# A helical minibinder against ClpS

An arginine on a loop stands out at this site on ClpS, the ATP-dependent Clp protease adaptor from Acuticoccus. Around it lie a short strand, a helix and a second, proline-bearing loop. The binder is a helical protein of 71 residues.

Target sequence: MTTDTTATPELKTATKPKAERPKLHKVLLLNDDYTPREFVVRVLKAVFRIGGETAHTIMMTAHQKGACVVSVYPAQVAETKANEANAMAQDAGHPLQFTTEPEE

Starting binder: SNSPEEKEARLRRYLAIFREMIAAMTNKDIRDQLTELLDAFIKEFKEAETKEEKEAVFSVYLKAFKYHAAQ

Predicted starting complex, target first:
Amino acid sequence: MTTDTTATPELKTATKPKAERPKLHKVLLLNDDYTPREFVVRVLKAVFRIGGETAHTIMMTAHQKGACVVSVYPAQVAETKANEANAMAQDAGHPLQFTTEPEE
Amino acid sequence: SNSPEEKEARLRRYLAIFREMIAAMTNKDIRDQLTELLDAFIKEFKEAETKEEKEAVFSVYLKAFKYHAAQ
């Protein structure tokens, strides 16, 4: 009886978690008390295609909790969109900031 | 193997999946967001060098599509 062939590597997952798979990234709006709400809405619409009631909810949540998730993207897209939104704010002289972080 | 023909066939198959998801949307804003994601997918897929990297790019963009389609 042949127990051919190649020794297949055993799967050993118990000792170390592997976190090598790409993850989605959140884009977060950080609360600030100085940027006009009308401007924040304009950025959310232009960069993230978010308007109306959703934009208002995001701003209220950021005010209440310090930050709010705006949307979720692959890492490169999240970085690009956060950079675009931050550039709009900087160009207009506002302290508005967006950040990114991996989604768990 | 990872021949040019296999790479193109793989890309075509993945594009069909994403285009079907876009076509299923009735909300224009969601379709526009998914279309932007599709364009980004094509760029990252072509930039990836190995089969494993290309599969990872597809996997993460599929997750993003599902997230936005559910909005």

Binder helix 2 faces that arginine, target R49, along with target Q76 and K81. Helix 3 lies across target P22, L24 and the V72 to P74 stretch. Residues belong to the binder unless marked as the target's. All structures here are models, and every verdict on binding is a prediction computed from them, not a measurement. Each mutant is built on the current lead and compared with it.

## The arginine loop

Mutant 1 is Q33->E + Y67->W. Q33 lies against target R49 and hydrogen-bonds to the backbone of target F48, while Y67 rests on target V72. The predicted effect is that binding gets neither stronger nor weaker, so the starting design stays the lead. E33 trades the backbone bond for a salt bridge to target R49 and a hydrogen bond to target Y73, and W67 also reaches target S71. Gains and losses may cancel.

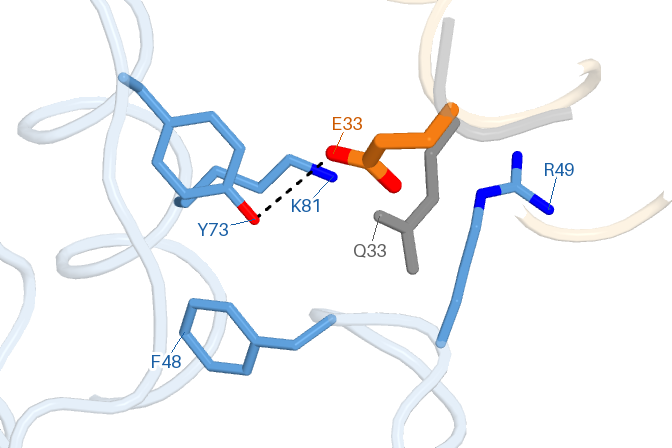
Q33->E near target F48, R49, Y73 and K81, with the old side chain gray, the new one orange and target residues blue. In every panel, a dashed line is a polar contact in that particular model; only those that persist from model to model count as bonds in the text.

Mutant 2 is K28->P + D32->A. K28 has no lasting target contact, and D32 forms a salt bridge with target R49. In the model, the pair appears to be binding-neutral and is not kept. P28 stays clear of the target, and A32 still touches the arginine. The lost bridge seems dispensable, perhaps because E36 also pairs with that charge.

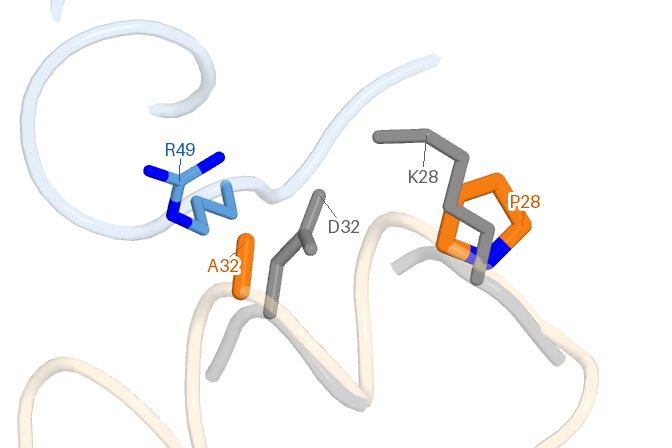
D32->A and K28->P, shown with target R49.

## The central patch and its edges

Mutant 3 is E44->R + A64->W. E44 leans on target Q76, and A64 on target P74. Against the current lead, predicted binding is far worse. No reliable pose emerges. Tryptophan may be too large for the alanine's space, but the charge reversal could also matter.

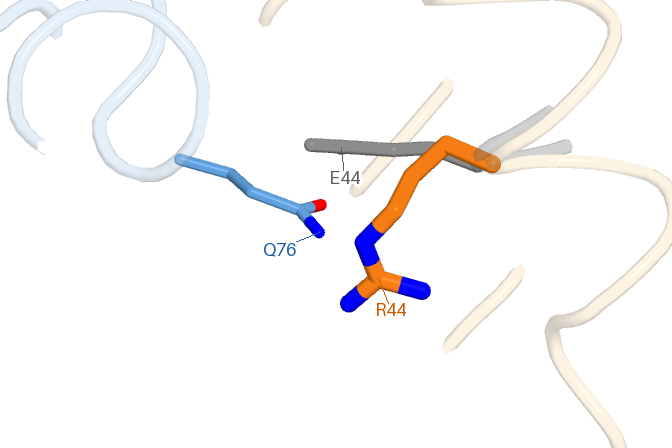
E44->R near target Q76, with the mutant laid onto the earlier pose.

Mutant 4 is D32->M + V60->W. D32 pairs with target R49, and V60 nestles among target P22, L24 and P74. The predicted effect is much weaker binding. The binder shifts, W60 keeps only target P22, and A56 loses that proline. M32 still touches target R49. Since position 32 tolerates alanine, the bulky tryptophan is the likelier cause.

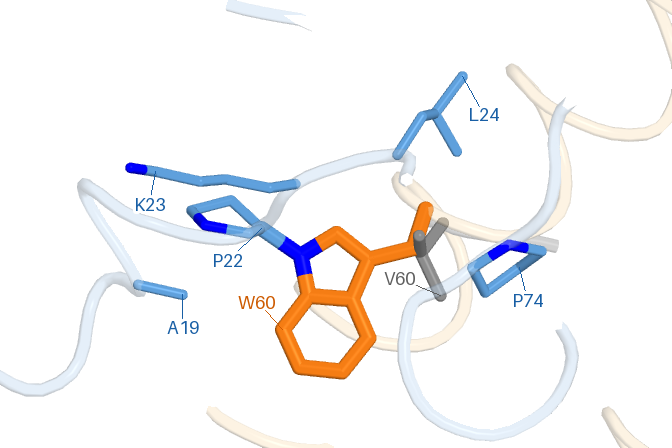
V60->W among target A19, P22, K23, L24 and P74.

Mutant 5 is E36->W + Y61->D. E36 bridges target R49 and K81, and Y61 covers target P74 and V77. Together, the changes appear to strongly disfavor binding in the model. No pose can be trusted. Removing an acid from two basic partners and placing one against nonpolar residues are both plausible costs.

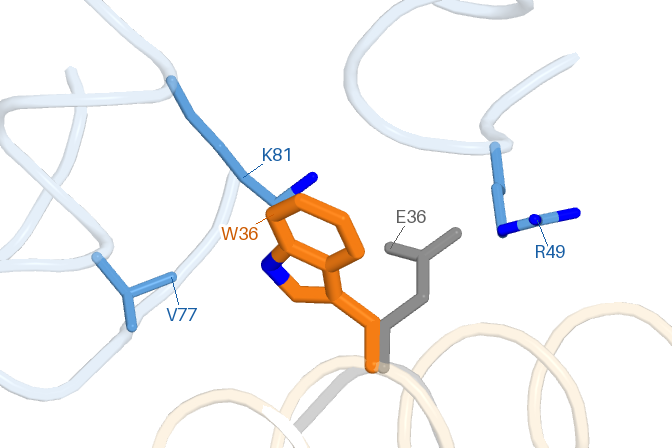
E36->W near target R49, V77 and K81, with the mutant laid onto the earlier pose.

Mutant 6 is E47->D + H68->K. E47 grazes target Q76, while H68 sits against target Y73 and hydrogen-bonds to the backbone of target V72. The computed comparison with the lead comes out far worse. K68 stays on target Y73 but bonds to target S71 instead. D47 loses contact, and D32 lets go of target R49. A flexible lysine may anchor the strand less well than a histidine ring.

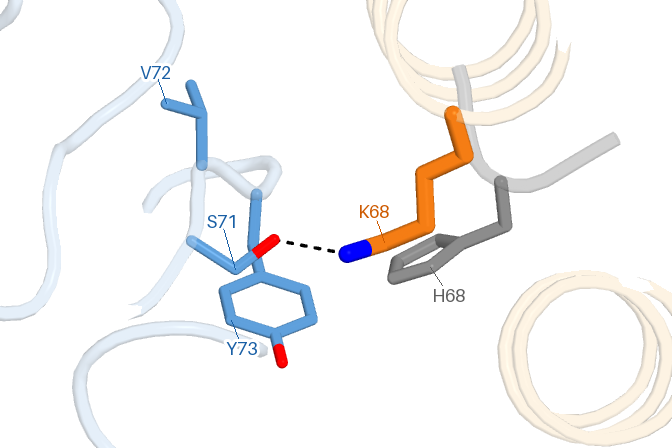
H68->K beside target S71, V72 and Y73.

Mutant 7 is A56->G + S59->D. A56 touches target P22, and S59 has no stable partner. The predicted effect is stronger binding, and this mutant becomes the current lead. G56 only brushes target P22 and D59 makes no steady contact, so the contacts do not explain the gain. An acid may suit the region around target R21.

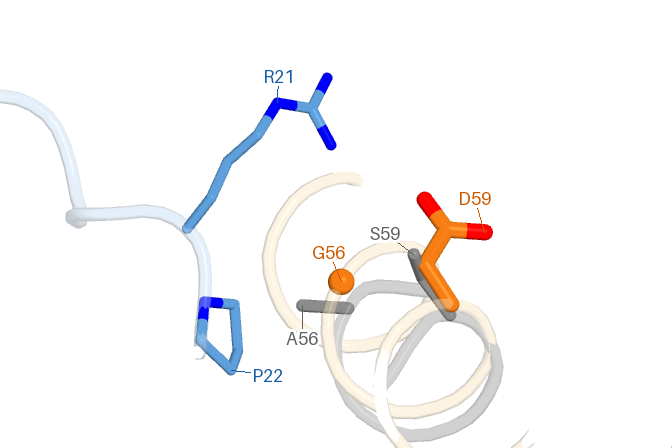
A56->G and S59->D near target R21 and P22.

Mutant 8 is L37->V + Y61->F. Both old residues lie against target V77, and Y61 also covers target P74. The pair appears to strongly disfavor modeled binding. The pose shifts, with V37 just grazing target Y73 and F61 out of steady contact. Both side chains are shorter, which may leave this patch underfilled.

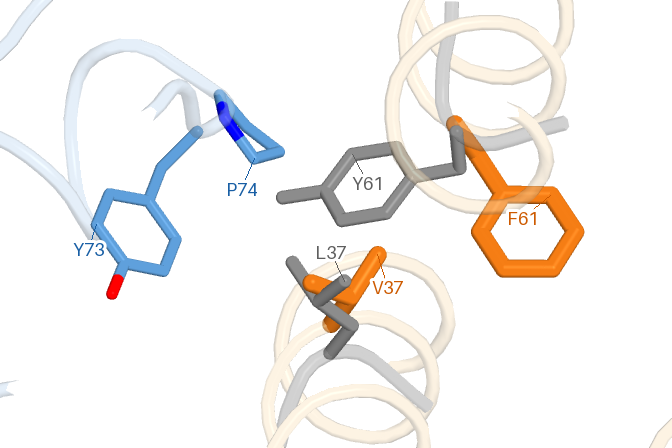
L37->V and Y61->F near target Y73 and P74, with the old binder laid onto the new pose.

Mutant 9 is E44->G + A64->V, replacing the partners of target Q76 and P74, respectively. Relative to the lead, the prediction is far worse. G44 loses its contact. V64 touches target Y73 as well as P74, but Y61 comes off target V77. Extra bulk at 64 may disturb the neighboring packing, and glycine may also loosen helix 2.

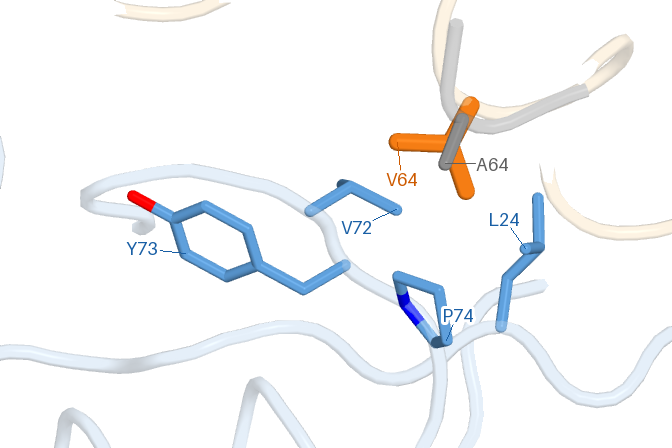
A64->V among target L24, V72, Y73 and P74.

## The polar rim and the strand

Mutant 10 is D32->T + E47->Q. D32 pairs with target R49, and E47 skims target Q76. The expected effect is no real change in binding, so the lead stands. T32 still touches the arginine, and Q47 remains marginal. D29 picks up a salt bridge to target R49, possibly standing in for the lost one.

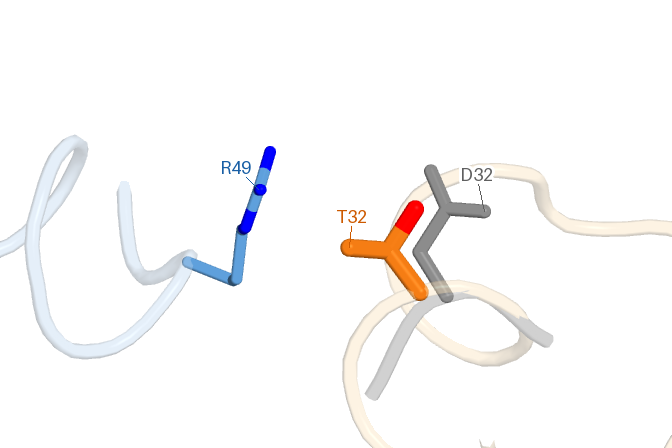
D32->T beside target R49.

Mutant 11 is K43->Y + H68->V. K43 has no regular target contact, while H68 holds target V72 and Y73. In the model, these changes appear to disfavor binding heavily. Neither new residue engages the target, and the D32 salt bridge goes, although Y67 gains target S71. Valine's side chain cannot hydrogen-bond, so losing the strand anchor is a likely reason.

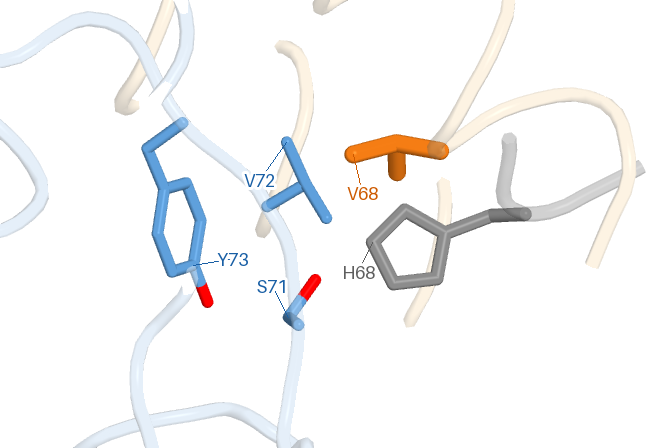
H68->V beside target S71, V72 and Y73.

Mutant 12 is D29->S + Q33->Y. D29 brushes target R49, and Q33 lies against it. Set beside the lead, predicted binding is far worse. S29 remains marginal. Y33 touches target R49, Y73 and K81 and hydrogen-bonds to that tyrosine, while D32 loses its bridge. The added contacts do not explain the drop, though the ring may crowd this charged region.

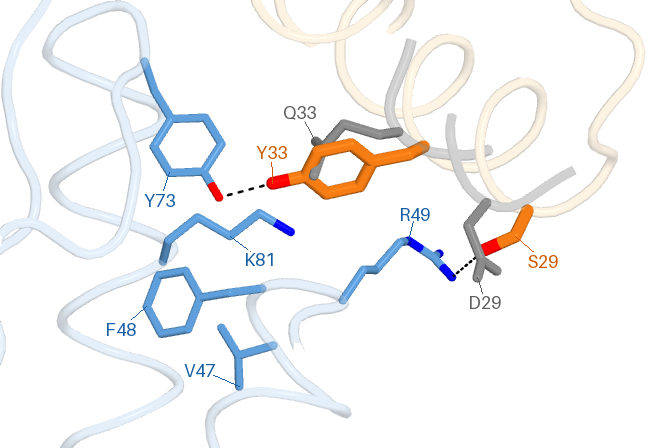
Q33->Y and D29->S near target V47, F48, R49, Y73 and K81.

## The basic residues and the packing between them

Mutant 13 is E36->H + D59->L. E36 bridges target R49 and K81, and D59 has no steady partner. The predicted effect is much weaker binding. H36 scarcely reaches target K81, and L59 makes no lasting contact. Losing both salt bridges is a plausible cause, but two acids go at once.

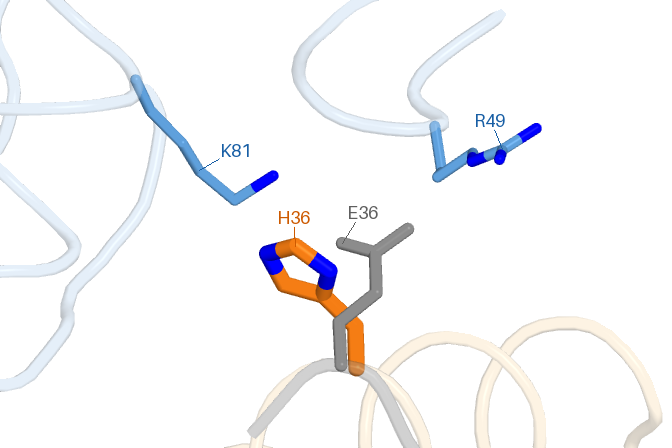
E36->H near target R49 and K81.

Mutant 14 is D29->N + K63->R. D29 grazes target R49, and K63 rests on target L24. The pair appears to favor binding in the model and becomes the current lead. N29 settles against target R49. R63 keeps target L24, lies against target R21 despite their like charges, and hydrogen-bonds to the backbone of target P22.

Elsewhere, Q33 bonds to the backbone of target R49 and E36 packs against that residue, while D32 loses its bridge and V60 loses target K23. In this lead D59 pairs with target R21, which may offset the repulsion between the arginines. Either change could drive the gain.

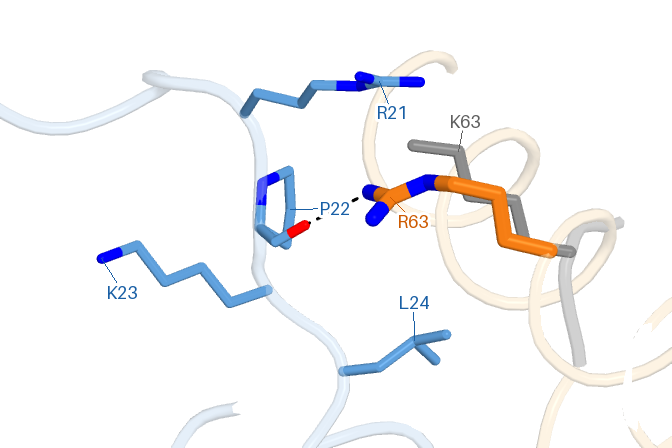
K63->R among target R21, P22, K23 and L24.

Mutant 15 is L37->D + E52->Q. L37 now lightly touches target Y73 and P74, and E52 has no stable contact. Against the new lead, the computed result is far worse. D37 gains a salt bridge to target K81, and Q52 brushes target A19. However, Q33 loses its backbone bond, E36 packs less against target R49, and H68 slips off target Y73. Leucine may support the interface in a way that a charged residue cannot.

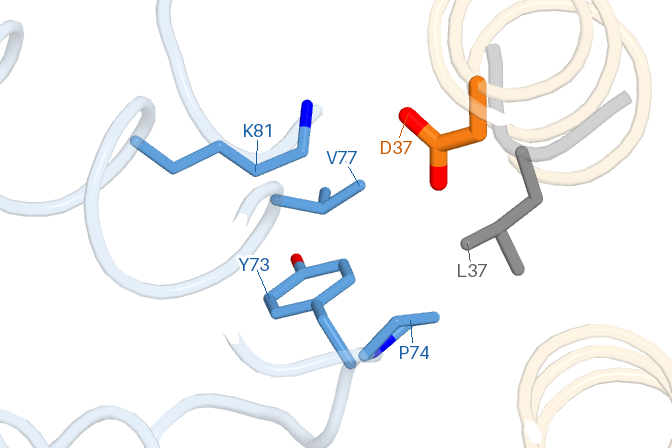
L37->D near target Y73, P74, V77 and K81.

Mutant 16 is E52->I + D59->Y. E52 has no steady partner, while D59 bridges target R21. The expected effect is a large loss of binding. I52 stays out of contact, Y59 only skims target R21, and R63 leaves that residue. This fits the idea that the acid helps hold the two arginines together.

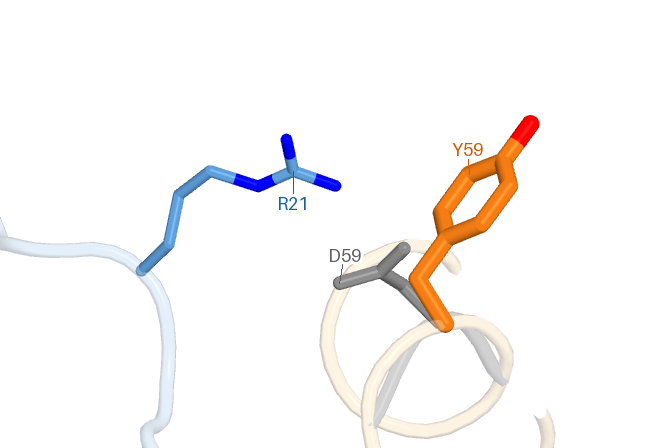
D59->Y near target R21, with the old binder laid onto the new pose.

Mutant 17 is Y61->F + Y67->F. Y61 covers target P74 and V77, and Y67 rests on target V72. Removing both hydroxyls appears to strongly disfavor modeled binding. F67 keeps its contact, but F61 disengages, as in mutant 8. That points to position 61, although no hydrogen bond to the target explains a need for its hydroxyl.

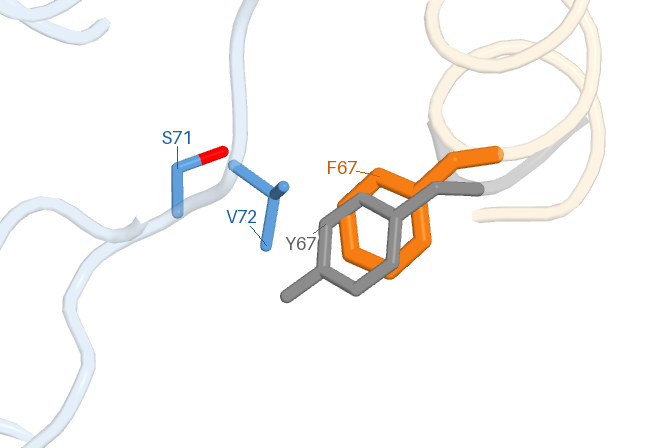
Y67->F beside target S71 and V72.

Mutant 18 is D59->A + Y67->R, replacing the partners of target R21 and V72, respectively. Compared with the lead, the prediction is far worse. The binder adopts a different pose, with A59 out of contact and R67 bridging to target E84. Losing both the acid and the aromatic ring may undo the original placement of helix 3.

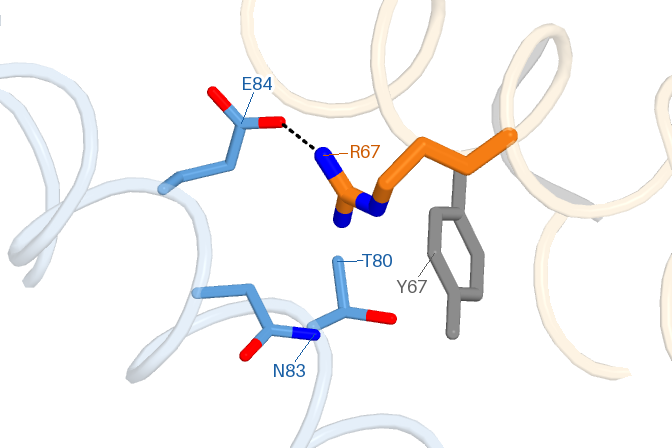
Y67->R near target T80, N83 and E84, with the old binder laid onto the new pose.

## What this target wants

The best design is mutant 14, carrying D29->N + A56->G + S59->D + K63->R. It is predicted to bind far better than the start, with a confidently modeled interface.

Final binder: SNSPEEKEARLRRYLAIFREMIAAMTNKNIRDQLTELLDAFIKEFKEAETKEEKEGVFDVYLRAFKYHAAQ

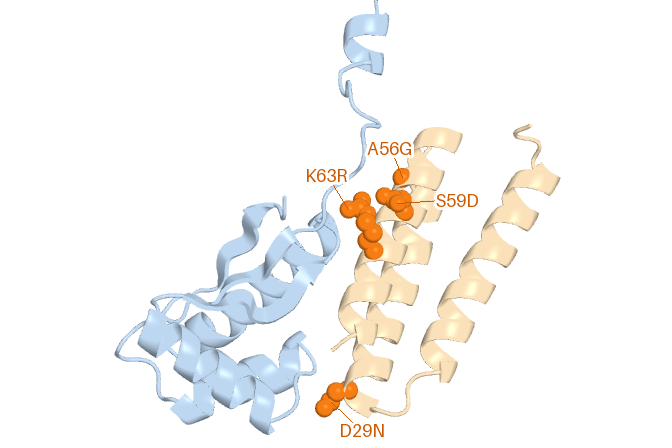
The final complex, with the target pale blue, the binder pale orange and side chains that differ from the start as orange spheres.

Because every change comes paired, preferences at single positions are inferences. At the center, the predictions favor compact V60 and A64 against target P74, tyrosine at 61 over target P74 and V77, and leucine at 37. Along the target strand they favor an aromatic ring at 67 and histidine at 68, bonded to the backbone of target V72.

At the charged edges, they favor E36 between target R49 and K81, with N29 and Q33 against the arginine, and D59 with R63 at target R21 and P22. G56 accompanies a predicted gain, and E44 stays against target Q76 in every lead. Position 32 tolerates alanine or threonine, and position 33 tolerates glutamate.

The predictions argue against added bulk at 33, 60 or 64, shortening L37 or Y61, replacing H68, and removing the acids at 36 or 59. Designs that gain a contact while disturbing the existing packing tend to fare worse in these models.